The target is a bacterial DUF5675 domain-containing protein, possibly a single domain of it. Its binding site spans strands, loops and a helical stretch, and the binder is a 65-residue minibinder.

Target sequence: MTELRLIRTYHPDGTNGVLQHDGKPICQTIELPWRNNRRMISCIPEGRYRLIRREHFKHGDQLAVSGVPGREAILIHPANFALSELQGCIAPVTKVIAPGKGVFSRVALERLKDIAYPALEAGEEVWLTIVQEGVL

Starting binder: DNADIKKVFSLVEQGRIEELIAFLLAIGSKKFYKRMKEAAKKYTGNKSPDDKQDLINFMDILISQ

The predicted pose of the binder on its target:
Amino acid sequence: MTELRLIRTYHPDGTNGVLQHDGKPICQTIELPWRNNRRMISCIPEGRYRLIRREHFKHGDQLAVSGVPGREAILIHPANFALSELQGCIAPVTKVIAPGKGVFSRVALERLKDIAYPALEAGEEVWLTIVQEGVL
Amino acid sequence: DNADIKKVFSLVEQGRIEELIAFLLAIGSKKFYKRMKEAAKKYTGNKSPDDKQDLINFMDILISQ
């Protein structure tokens, strides 16, 4: 079983995060601000979610976040600008530059895939735990 | 100035992304970022259209701050 942790910091213009595996950062993330899990305008709730591999018509071969209450088609896919490019999905980035804005997202996604895809192909579950920074 | 633009493209072509990010953040000049954006638009390296767009997006962020 592979455990990933996404440690978020919430801002009005976007949600930033650090994605970790075995306590080590893989990359950073950007998401929409928290808007009470409302479709199209909110990041997804904190919680523990299974990652699955699926083919997406727009973004090709992508990781999906399964079991999100009240949401469908939540993916991990490339983006640089959360407010204009995301509708609830999570974008890995190599560096967050400002709230909801990051750079070299495709590089970051490949780093995540280098961990998640071998595990999924070996038949392991991959889990994503999303928490707020400073919460035990 | 022109040497800095050449260094940016060299780092892109070498795939030294963390060094590229640190270099660009250290410049701190909107005039440079605007020139770098225009240079990136004219870049003819066909192997990395995603790298070109990544660089343009980065410049847009830095200019807007």

On the target, the strands supply Thr94, Lys95, Ile97, Lys101 and Val103, the loops Asn80, Phe81 and Phe104, and the helical stretch Ser105, Arg106, Val107 and Arg111. The starting binder, our first lead, meets this site with helices 2 and 4. All structures and binding effects here are computed and would need confirming by experiment.

We begin with F58A in helix 4, where the binder's Phe58 rests against target Ile97, Val103 and Phe104. The substitution greatly weakens predicted binding. No reliable bound arrangement emerges, which suggests that the starting sequence depends on this ring's hydrophobic contacts.

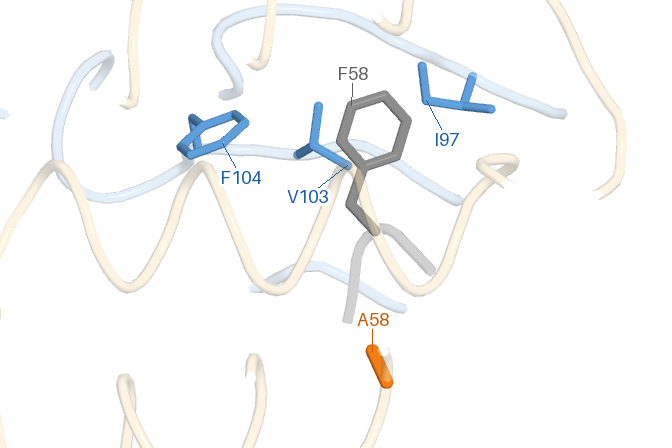
F58A laid onto the earlier pose, with the old side chain gray, the new one orange, and target Ile97, Val103 and Phe104 blue. Only one of the repeated predictions is pictured each time, with dashes for its possible hydrogen bonds; the text goes by what most predictions agree on, which may be fewer bonds.

F58K replaces the same ring with lysine. With this substitution, modelled binding falls sharply, and again the binder cannot be placed with confidence. Burying a charge among hydrophobic side chains is probably costly. The starting design remains the current lead.

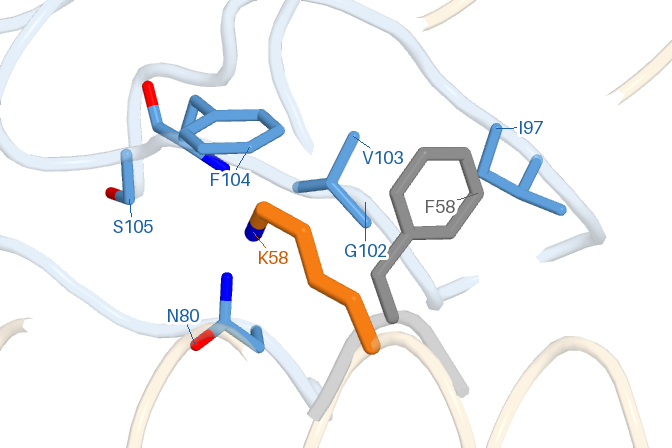
F58K laid onto the earlier pose, near target Ile97, Val103 and Phe104.

I61V shortens a helix 4 residue that touches target Phe81, Ile97 and Lys101. Introducing it increases predicted affinity, and the variant becomes the current lead. Val61 keeps the first two partners and trades target Lys101 for Val103. Elsewhere, binder Ile17, Asp51 and Asp60 gain contacts with target Val107, Arg106 and Phe81, respectively, while binder Glu18, Ile21 and Phe58 lose theirs with target Arg111, Thr94 and Ile97. The smaller side chain may let both helices settle differently.

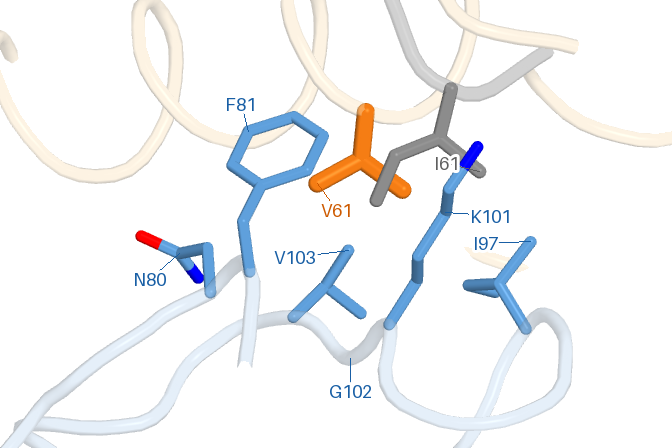
I61V among target Phe81, Ile97, Lys101 and Val103.

K34R alters a helix 3 lysine with no lasting target contact. Predicted binding holds steady against the current lead, which keeps Lys34. Arginine preserves the charge and likewise finds no partner, a plausible reason for the tie. Binder Glu18 regains its salt bridge to target Arg111, while binder Ile17 leaves target Val107.

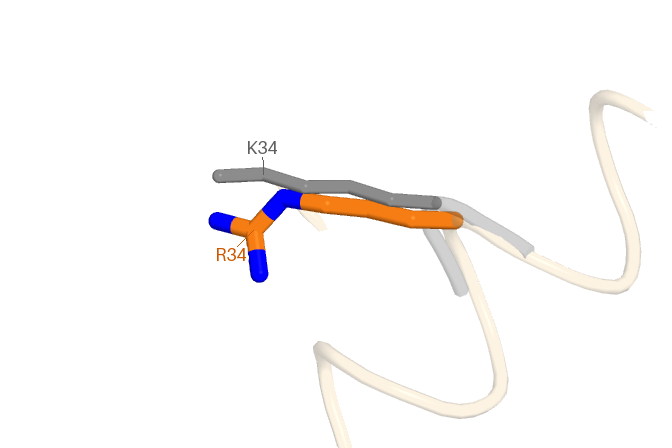
K34R, with no target residue near enough to draw.

N46F changes a binder loop residue that also lies off the interface. It strengthens predicted binding and joins I61V in the current lead. Phe46 makes no persistent contact with the target either, so the contacts do not explain the gain.

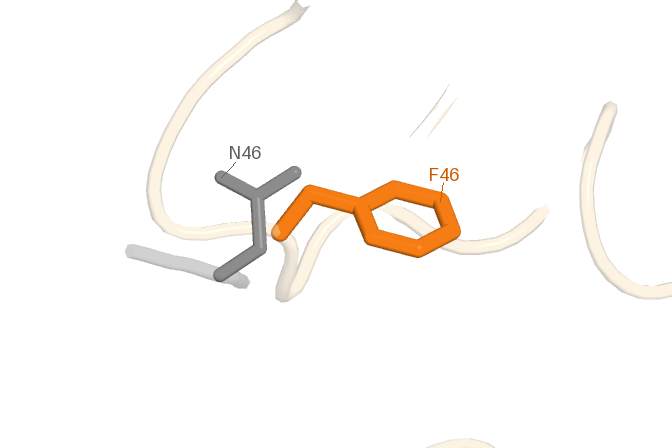
N46F, with no target residue within drawing range.

N57Y replaces a helix 4 asparagine that touches and hydrogen bonds to target Asn80. With tyrosine, computed binding weakens greatly. Tyr57 still touches that residue but forms no hydrogen bond, and binder Ser64 and Gln65 lose their contacts with target Phe81 and Lys101. The rigid ring may push the binder's C-terminal end away.

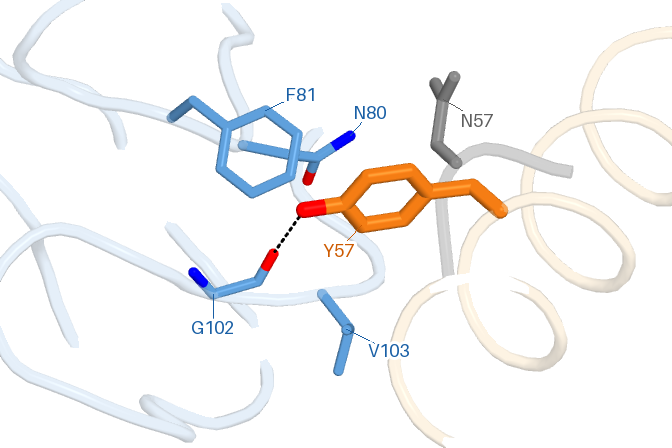
N57Y beside target Asn80 and Phe81.

E18Q removes the charge from a helix 2 residue that only grazes target Thr94 and Arg111. It leaves predicted affinity about the same and is not kept. Gln18 brushes only the threonine, so the charge seems to contribute little here.

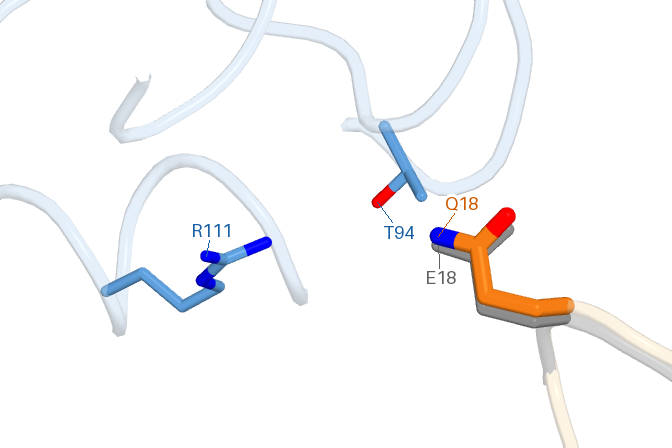
E18Q near target Thr94 and Arg111.

L62Y enlarges a helix 4 leucine in marginal contact with target Ile97. Modelled binding deteriorates sharply against the current lead. Tyr62 now lies against target Ile97, but binder Leu25 shifts from there to target Lys95. Binder Asn57 also loses its packing against target Asn80, and binder Gln65 its hydrogen bond to target Lys101. The ring apparently makes its contact at its neighbors' expense.

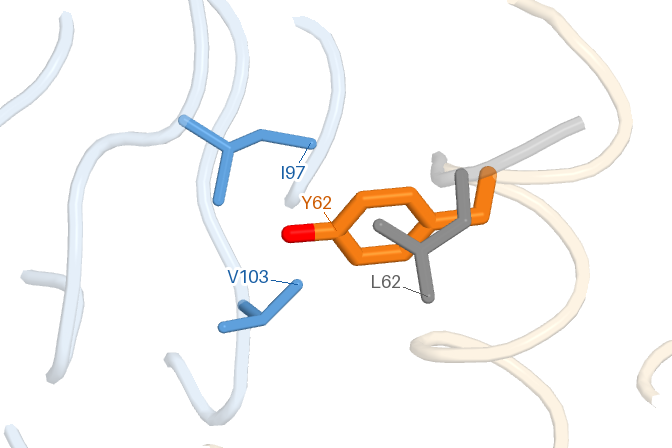
L62Y beside target Ile97 and Val103.

D60V puts a hydrophobic residue in helix 4 where aspartate leans on target Phe81. It weakens predicted binding. Val60 keeps that contact, but binder Ile21 loses target Val103. Valine's branching may suit this helical position poorly, though the contacts give no clear cause.

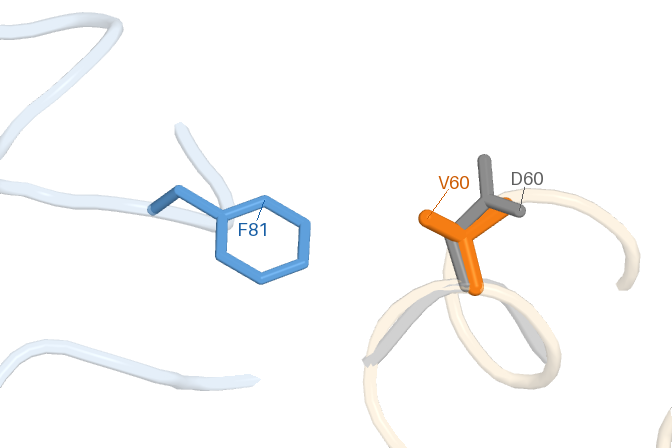
D60V next to target Phe81.

V61Y returns to the binder valine nestled among target Phe81, Ile97 and Val103. With tyrosine there, expected binding drops steeply. Only Ile97 remains of those partners, and binder Asp54 and Asn57 lose their polar links to target Arg106 and Asn80. Since valine outranks both isoleucine and tyrosine, space here is probably tight.

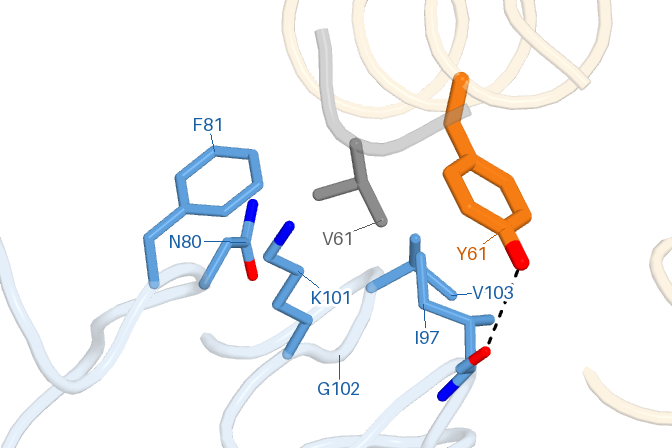
V61Y among target Phe81, Ile97 and Val103.

D54R reverses the charge of a helix 4 aspartate that touches target Phe104 and forms a salt bridge with target Arg106. Introducing it greatly decreases predicted affinity. No dependable complex is modelled, plausibly because the long, positive side chain crowds the site and repels the target's arginine.

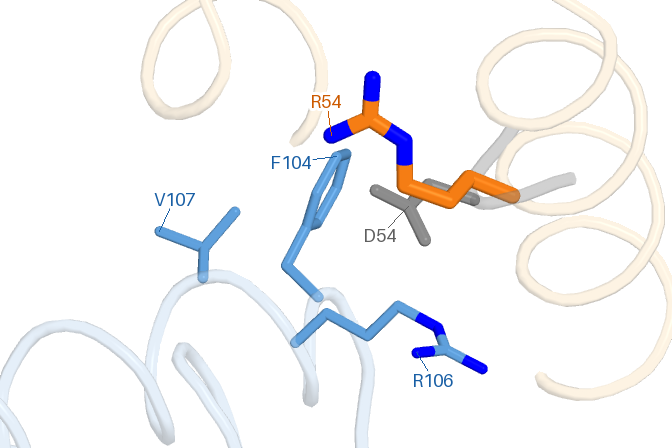
D54R near target Phe104, Arg106 and Val107.

N57R revisits the binder's hydrogen-bonding partner for target Asn80. Predicted binding stays level with the current lead, which retains asparagine. Arg57 keeps the contact without the hydrogen bond. Loss of that bond alone is therefore unlikely to explain the tyrosine result, and a flexible chain may fit where a ring cannot.

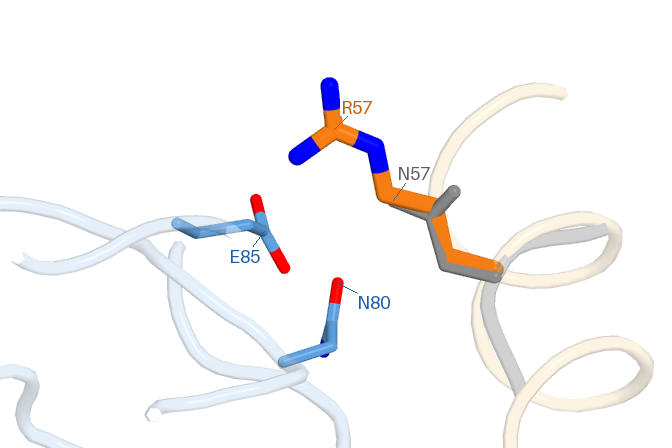
N57R near target Asn80 and Glu85.

F58A is now made in the lead carrying I61V and N46F, where binder Phe58 touches target Val103 and Phe104. It strengthens predicted binding and is carried forward. Ala58 keeps both partners, binder Ile17 and Glu18 reach target Thr94, and binder Gln53 reaches target Arg106. Binder Leu25 loses target Ile97, and binder Asp54 its salt bridge to target Arg106.

The same substitution thus has opposite effects in two backgrounds. The ring stops touching target Ile97 once I61V is present, which may make it dispensable, but no variant separates the roles of I61V and N46F in this reversal.

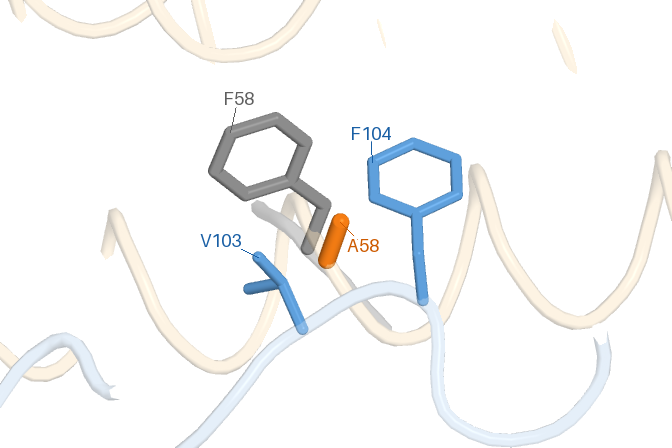
F58A beside target Val103 and Phe104.

D50E lengthens a helix 4 aspartate that lies against target Arg106 and forms a salt bridge with it. With glutamate, computed binding holds steady, and the lead is unchanged. Glu50 keeps the contact but not the bridge, while binder Asp51 and Asp54 each gain one to that arginine. Neighboring acids seem able to cover for one another.

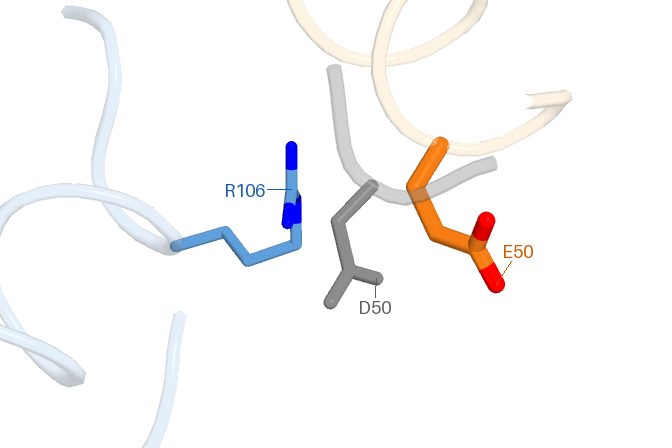
D50E next to target Arg106.

I21F replaces a helix 2 isoleucine that spans target Thr94, Lys95, Val103 and Phe104. Introducing the ring sharply lowers predicted affinity. Phe21 keeps only the last two partners, binder Ile17 and Glu18 each lose a contact, and binder Asp54 loses a hydrogen bond to the backbone of target Ser105. The extra bulk probably unseats helix 2.

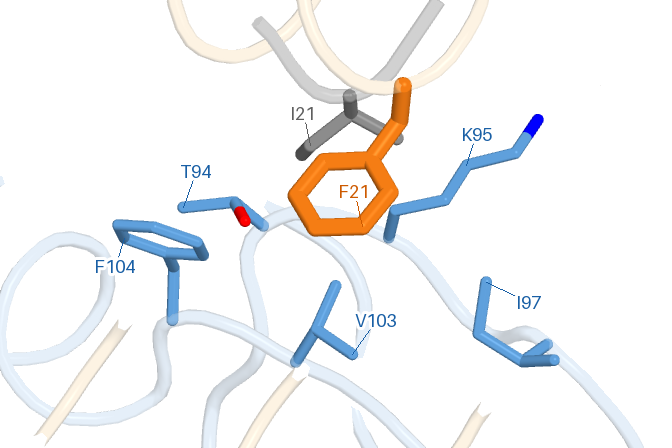
I21F among target Thr94, Lys95, Val103 and Phe104.

D54F removes a binder aspartate that, in the current lead, touches target Phe104 and Arg106 and hydrogen bonds to the backbone of target Ser105, Arg106 and Val107. Modelled binding deteriorates greatly. Phe54 keeps the packing but cannot make those bonds. A short carboxylate suits exposed backbone amides at the start of a helix, which may be why neither phenylalanine nor arginine can stand in.

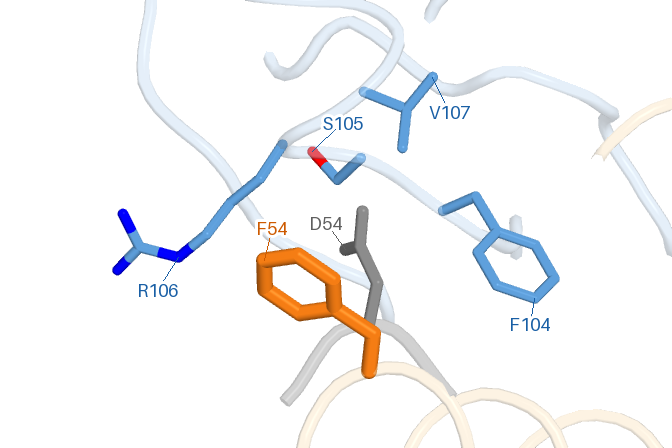
D54F beside target Phe104, Ser105, Arg106 and Val107.

The best design overall carries N46F, F58A and I61V. Its predicted binding is far better than that of the start, and its interface is modelled with confidence.

Final binder: DNADIKKVFSLVEQGRIEELIAFLLAIGSKKFYKRMKEAAKKYTGFKSPDDKQDLINAMDVLISQ

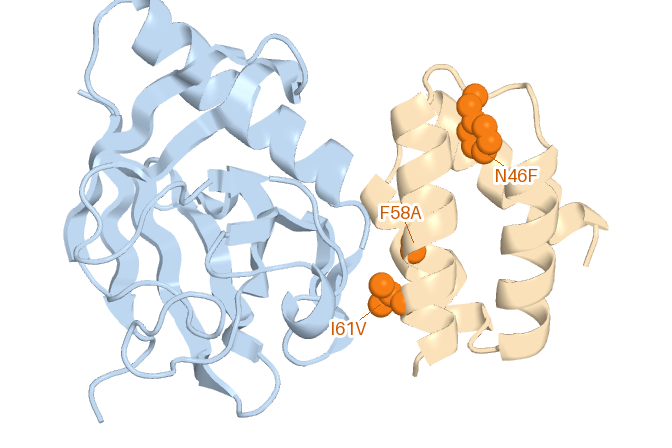
The final complex, with the target pale blue, the binder pale orange, and side chains that differ from the start as orange spheres.

The predictions favor a binder that covers target Phe81, Ile97, Val103 and Phe104 with hydrophobic side chains of modest size. On binder helix 2, that means isoleucine at 21, supported by Ile17 and Leu20. On helix 4, it means valine at 61, leucine at 62 and alanine at 58, although alanine is favored only in the background containing Val61 and Phe46. Phenylalanine at loop position 46 helps for reasons the contacts do not reveal.

Around this patch, the predictions favor binder Asp54 against the backbone of target Ser105 to Val107, acidic side chains near target Arg106, and aspartate over valine at binder position 60. Binder position 57, facing target Asn80, accepts asparagine or arginine, and positions 18, 34 and 50 tolerate conservative substitutions. The changes to avoid in the binder are positive charge at 54 or 58 and aromatic rings at 21, 54, 57, 61 or 62.